# Side-chain swaps in a minibinder against a bacterial monooxygenase

The target is an antibiotic biosynthesis monooxygenase from Paenibacillus terrigena. Its site combines strands, flanking helices and loops, and faces an 87-residue helical binder.

Target: MIVVTNTIQIRKGHGESIAERFQNPKGVHHMPGFISMELWLTQNLEECDEIKVNTTWENREAFDGWVKSDSFKQSHGDRNKAQAERSENTADGSEEGPIILGNKISMHTVLFTVDAEPVKA

Starting binder: MKSEKEVIREILKEIIENIQEAIDKGDLEEAKYSLVFFELFLGDDDDVLSSEEVRELVRNAIEALRSDDEDPEEVLEKLDEIKEKLD

Nothing here was assayed: structures and effects on binding are all model predictions. Each step swaps binder residues in the incumbent, the best design so far.

## Step 1

Q: Would you expect Ser34→Trp/Lys85→Asp to destabilise the complex?

A: Yes, it is predicted to be greatly destabilised. Ser34, on helix 2, hydrogen-bonds to target Asn103, while Lys85 only grazes target Arg86. Tryptophan may be too bulky here, but the variant has no reliable pose to inspect.

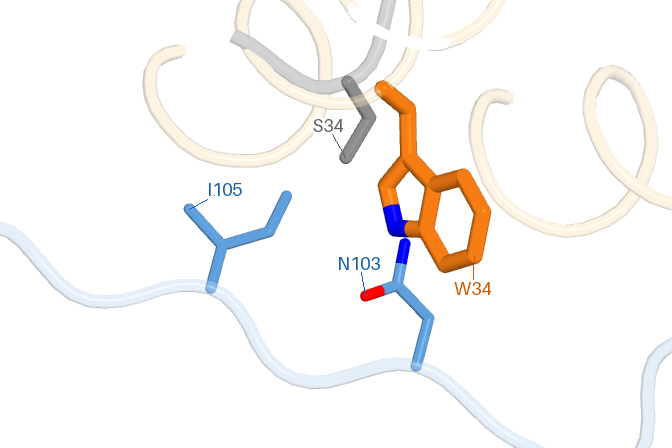
Ser34→Trp beside target Asn103 and Ile105, with the old side chain gray, the new orange and target residues blue. Each close-up shows one of several predicted models, with close polar atoms joined by dashes; only those that persist from model to model count as bonds in the text.

## Step 2

Q: Would dropping Glu10→Leu/Asn18→Leu/Glu30→Gln from the panel mean missing a better binder?

A: Yes, predicted binding is far better, and this becomes the incumbent. On helix 1, Leu18 packs against target Gly102, which asparagine only brushed, and Leu10 makes little contact. On helix 2, Gln30 gains hydrogen bonds to the backbone of target Asn103 and Ile105; its amide can donate where glutamate cannot. The pose shifts, giving binder Arg59 new hydrogen bonds too, so no single swap earns the credit.

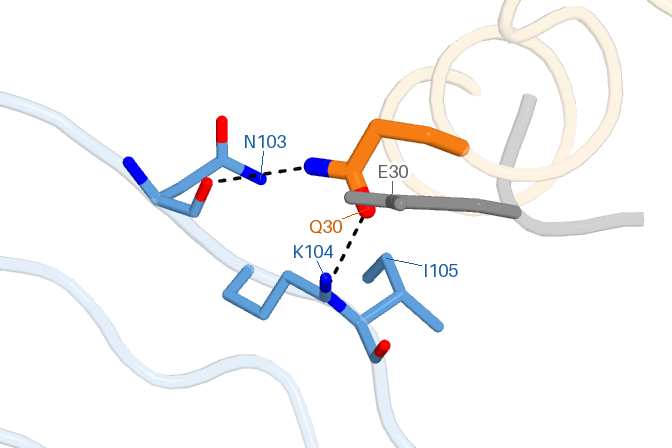
Glu30→Gln with target Asn103, Lys104 and Ile105.

## Step 3

Q: Does Met1→Ser/Val36→Pro/Gly43→Asp render the binder less effective?

A: No, it is modelled as about equally effective, and the incumbent stays. Proline often disrupts helices, yet keeps valine's packing on target Trp66 and Val67. Loop residue Asp43 packs on target Lys26 as binder Asp44 lets go. Position 1 stays out of contact.

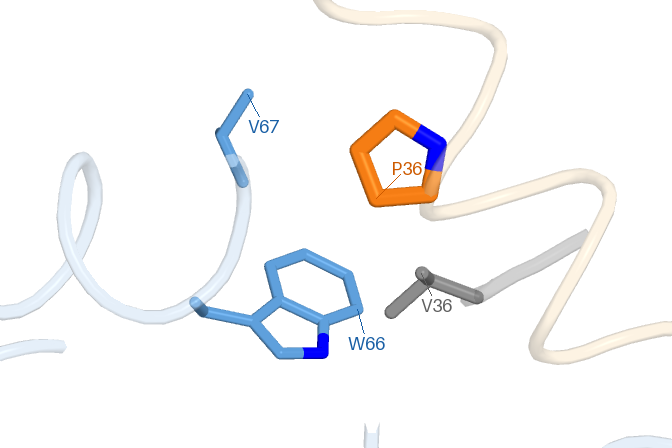
Val36→Pro with target Trp66 and Val67.

## Step 4

Q: Is Lys2→Leu/Val36→Pro/Arg59→Asn likely to destabilise the complex?

A: Yes, predicted stability falls. From helix 3, Arg59 hydrogen-bonds to the backbone of target Trp66, Val67 and Ser69; the shorter asparagine holds none of these. That is the likeliest cause, since Lys2 hardly touches the target and Pro36 was tolerated in step 3.

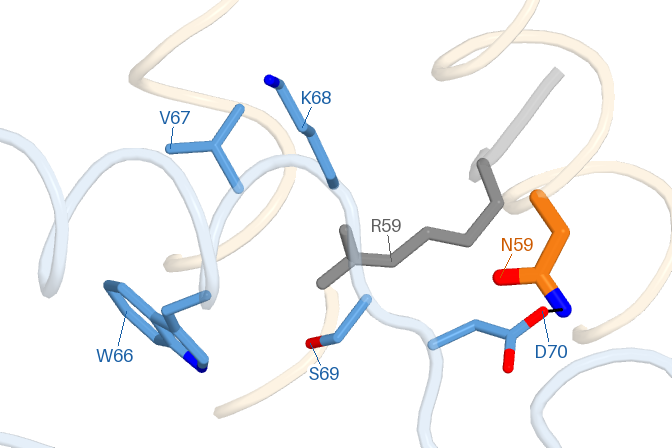
Arg59→Asn beside target Trp66 through Asp70.

## Step 5

Q: I'm tempted to drop Ile8→Asp/Val36→Met/Glu63→Trp. Would I miss a better binder?

A: No, predicted binding declines. Asp8 trades packing on target Arg21 for a salt bridge, Met36 keeps valine's partners, and position 63 makes no lasting contact. The shifted pose costs binder Gln30, Phe37 and Arg59 some contacts, but the swap responsible is unclear.

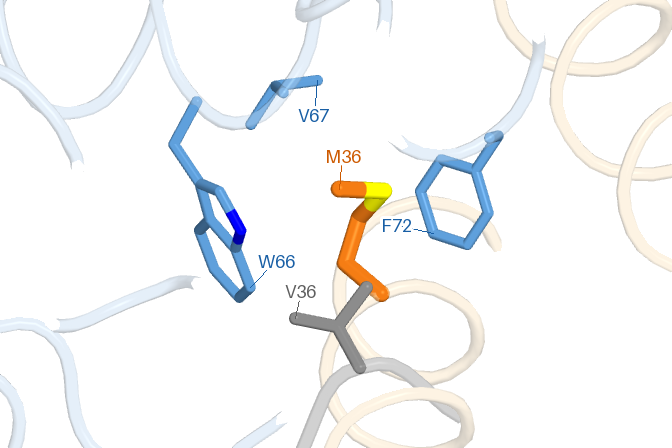
Val36→Met with target Trp66, Val67 and Phe72.

## Step 6

Q: Does Gln30→Glu/Ser34→Asp/Glu81→Ala make the binder less effective?

A: Yes, far less in the model. Glu30 loses the backbone hydrogen bonds to target Asn103 and Ile105, which supports a role for the amide. Asp34 still bonds to target Asn103, though its charge may be costly so near the interface's nonpolar centre. Position 81 lies outside the contact area.

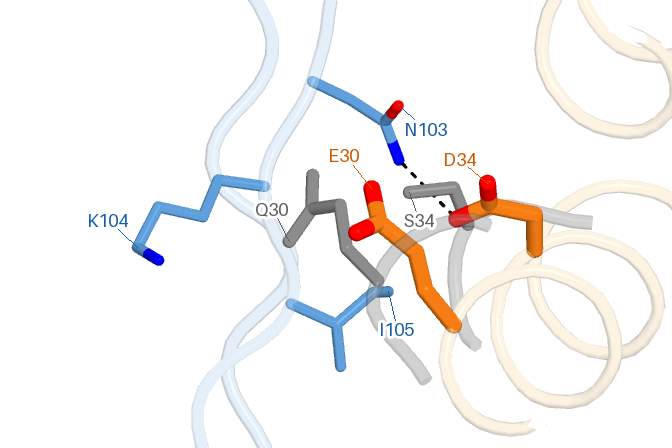
Gln30→Glu/Ser34→Asp with target Asn103, Lys104 and Ile105.

## Step 7

Q: Would you expect Lys2→Gln/Ile11→Phe/Phe37→Val to destabilise the complex?

A: Yes, severely, by prediction. Phe37 on helix 2 fills a pocket of target Val4, Asn6, Val53, Thr55, Trp66 and Ile105. Valine keeps only Asn6 and picks up target Phe22, probably leaving a cavity. Gln2 and Phe11 gain contacts, though the larger Phe11 may also help displace the binder.

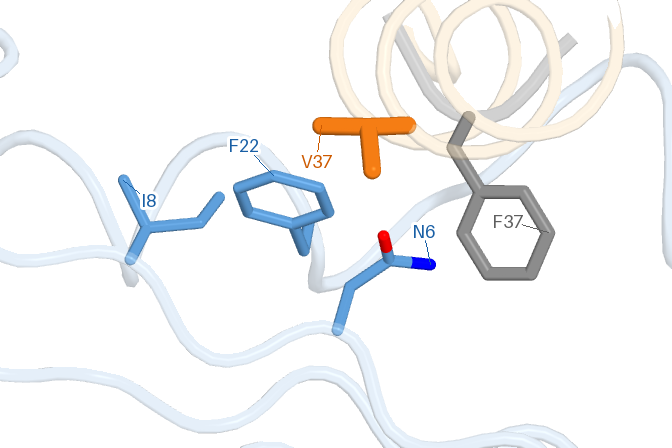
Phe37→Val with target Asn6, Ile8 and Phe22, the old binder overlaid on the new pose.

## Step 8

Q: Would dropping Leu18→Ile/Asp44→Leu/Glu56→Lys mean missing a better binder?

A: No, predicted binding is about the same. Ile18 keeps target Gly102 and adds Ile100, suggesting that either branched hydrocarbon suits this spot. Leu44 moves from target Lys26 to Arg21, and position 56 loses only a glancing contact.

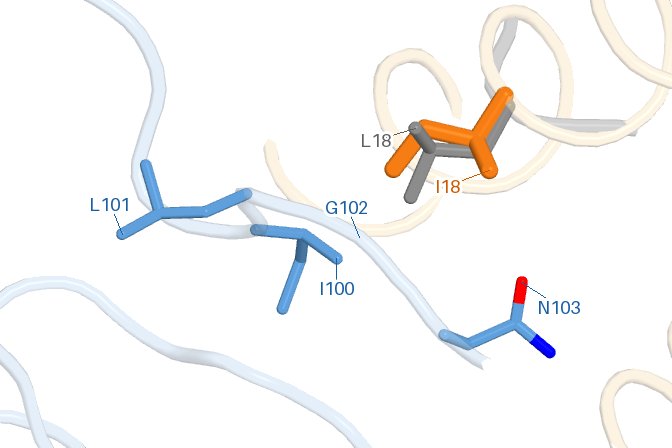
Leu18→Ile with target Ile100 through Asn103, the old binder overlaid on the new pose.

## Step 9

Q: Does Ile11→Glu/Tyr33→Arg/Leu57→Phe render the binder less effective?

A: Yes, it is predicted to be much less effective. Tyr33 on helix 2 hydrogen-bonds to target Arg60 and packs on Phe63, Val67, Ile105 and Met107. Arginine loses the bond and some packing, and sets like charges together. Glu11 forms a salt bridge with target Arg21 but brings charge against Ile18 and Ile100. Either swap could hurt; position 57 makes no contact.

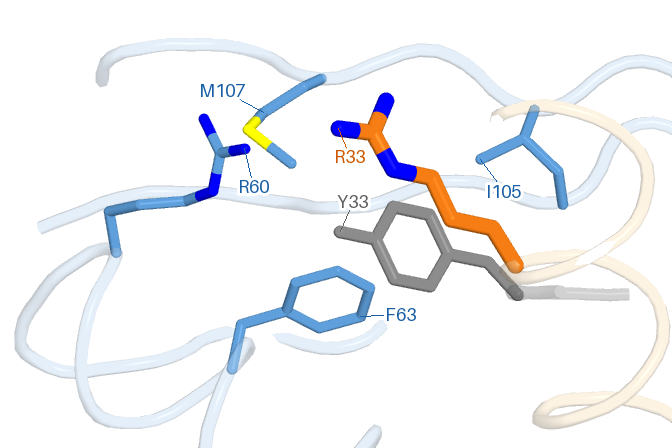
Tyr33→Arg with target Arg60, Phe63, Ile105 and Met107, the old binder overlaid on the new pose.

## Step 10

Q: Should Ile8→Lys/Phe41→Ser/Arg55→Glu destabilise the complex?

A: Yes, the model finds it less stable. Serine at position 41 of helix 2 keeps the backbone hydrogen bond to target Arg21 but loses the ring's packing on Ile18 and Arg21. Lys8 puts positive charge beside that same arginine. A new salt bridge from Glu55 to target Lys26 apparently cannot compensate.

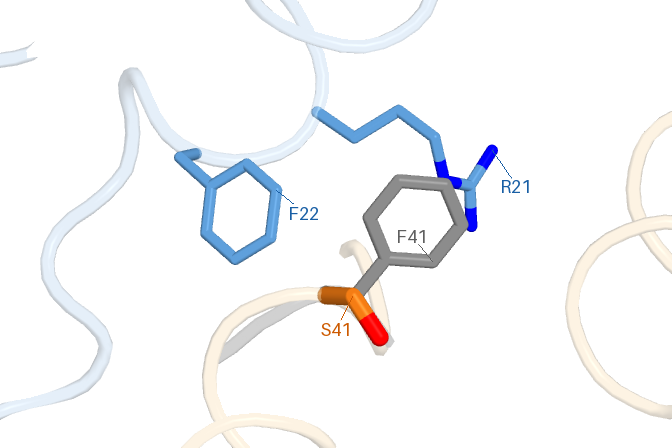
Phe41→Ser with target Arg21 and Phe22, the old binder overlaid on the new pose.

## Step 11

Q: I'm tempted to drop Glu4→Lys/Asp46→Lys. Would I miss a better binder?

A: No, it is expected to bind about the same. Neither position holds the target before or after, which probably explains why reversing both charges matters little.

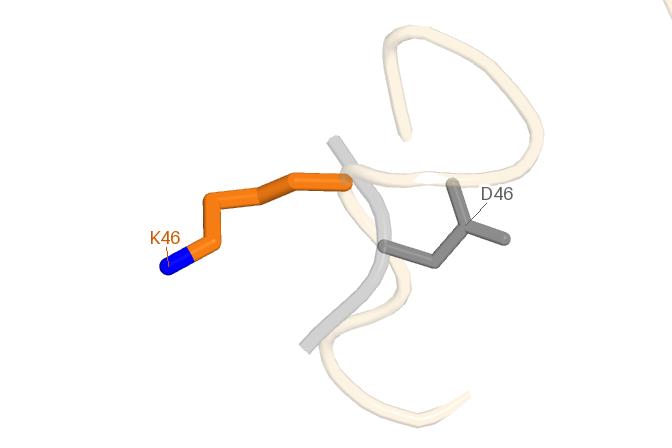
Asp46→Lys, with no target residue near enough to draw and the old binder overlaid on the new pose.

## Step 12

Q: Does Lys2→Ser/Leu18→Asn/Arg55→Gln make the binder less effective?

A: Yes, predicted binding is far weaker. Asn18 only skims target Gly102, and the pose shifts, breaking binder Arg59's hydrogen bonds to the target backbone. Positions 2 and 55 have little or no contact, so losing leucine is the probable cause.

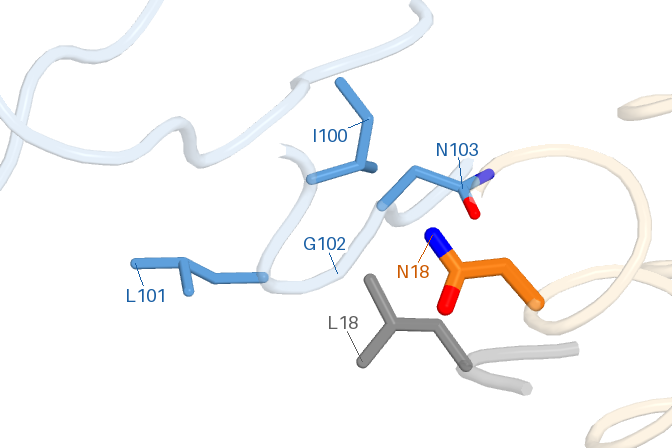
Leu18→Asn with target Ile100 through Asn103.

## Step 13

Q: Would you expect Leu18→Gln/Arg66→His/Glu81→Asp to destabilise the complex?

A: Yes, computed stability drops. Gln18 still packs on target Gly102, so its polarity may be the problem. However, His66 on helix 3 also loses target Val67 while keeping Lys68, which clouds the attribution. Position 81 remains uninvolved.

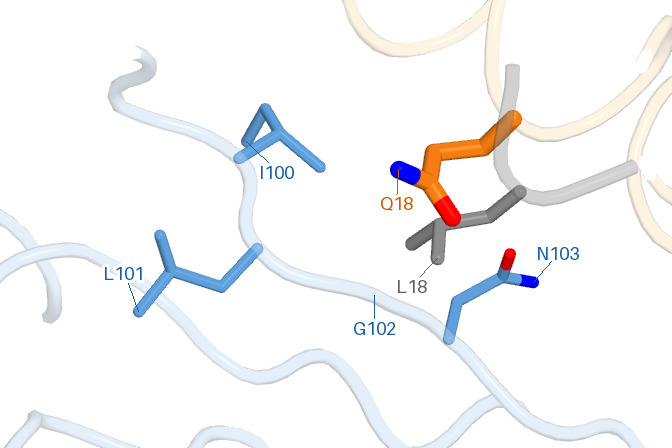
Leu18→Gln with target Ile100 through Asn103.

## Step 14

Q: Would dropping Ile11→Ala/Leu49→Phe mean missing a better binder?

A: Yes, predicted binding improves, making this the incumbent. Ala11 gives up target Ile18 but keeps Ile99 and Ile100, while binder Val7 gains target His14 and Ile99. A smaller side chain may let helix 1 settle closer, although Phe49, newly grazing target Arg21, could contribute.

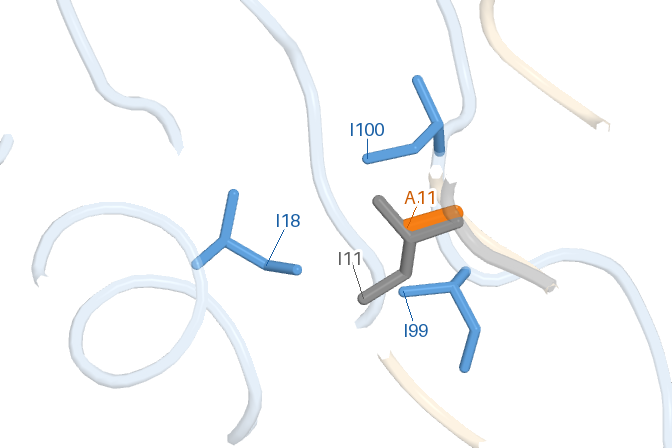
Ile11→Ala with target Ile18, Ile99 and Ile100, the old binder overlaid on the new pose.

## Step 15

Q: Does Glu4→Leu/Phe37→Leu/Arg66→Phe render the binder less effective?

A: Yes, according to the model. Leu37 retains only Asn6 and Trp66 of the target pocket, so, like valine, it seems too small. Phe66 also loses target Lys68. Leu4 removes a like-charge pairing with target Glu20, without rescuing the design.

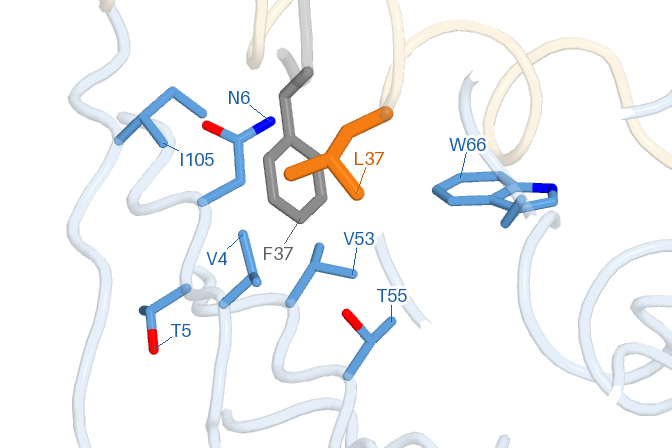
Phe37→Leu among target Val4, Asn6, Val53, Thr55, Trp66 and Ile105.

## Step 16

Q: Is Ile8→Glu/Val48→Lys/Glu56→Lys likely to destabilise the complex?

A: No, predicted stability is about unchanged. Glu8 keeps the packing on target Arg21 and adds a salt bridge, whose benefit may be offset by the cost of shedding water. Neither lysine holds the target.

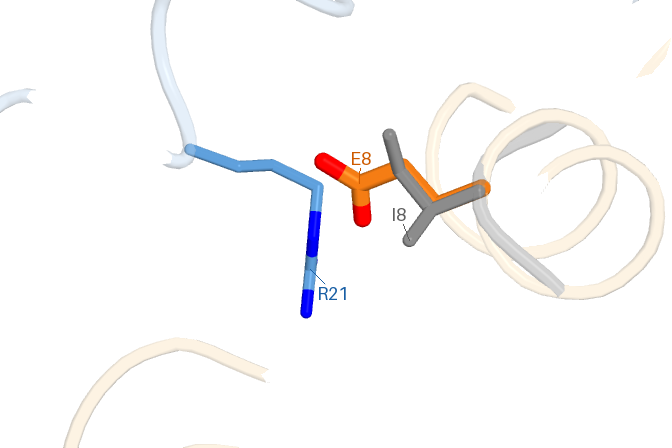
Ile8→Glu with target Arg21, the old binder overlaid on the new pose.

## Step 17

Q: I'm tempted to drop Lys2→Leu/Glu14→Asp/Asp69→Ser. Would I miss a better binder?

A: Yes, predicted binding improves, and this becomes the incumbent. On helix 1, Asp14 keeps glutamate's hydrogen bonds to the backbone of target Ile99 and Ile100, while binder Leu10 gains packing on that Ile99. The shorter acid may fit this loop more snugly, but the contacts do not settle it. Leu2 and Ser69 make no lasting contact.

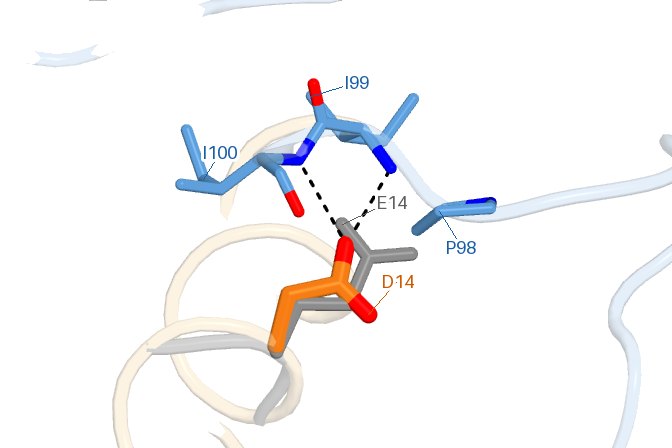
Glu14→Asp with target Pro98, Ile99 and Ile100, the old binder overlaid on the new pose.

## What this target wants

The best design carries the swaps of steps 2, 14 and 17. It is predicted to bind far better than the starting binder, with a confidently modelled interface.

Final binder: MLSEKEVIRLALKDIIELIQEAIDKGDLEQAKYSLVFFELFLGDDDDVFSSEEVRELVRNAIEALRSDSEDPEEVLEKLDEIKEKLD

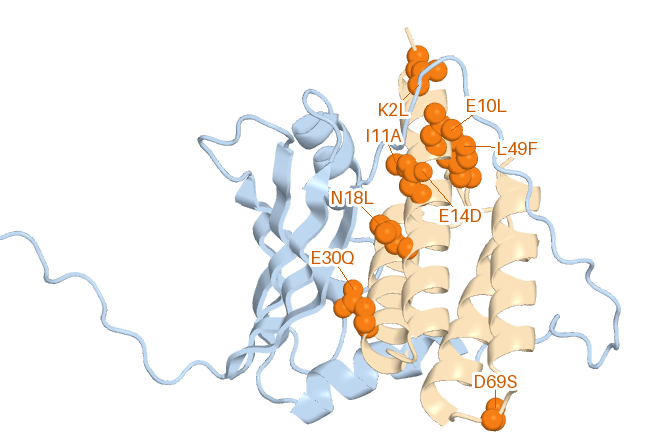
The final complex, target pale blue and binder pale orange, with side chains changed from the start as orange spheres.

Because swaps came in groups, individual preferences are inferences. On helix 2, the predictions favor aromatic side chains: Phe37 in the pocket by target Trp66, Tyr33 by target Arg60, and Phe41 against target Ile18 and Arg21. Alongside them, they favor Gln30 to hydrogen-bond with the target's strand backbone, and a small, neutral Ser34 facing target Asn103.

On helix 1, they favor leucine or isoleucine at 18 over target Gly102, and a small Ala11 and acidic Asp14 against the loop at target Ile99 and Ile100. Arg59 on helix 3 appears useful in earlier poses, though it is not a steady contact in the final one.

The predictions argue against shrinking Phe37 or Phe41, polar residues at 18, acids at 30, bulk or charge at 34, and like charges facing target Arg21 or Arg60. New salt bridges at the rim bring no evident predicted gain.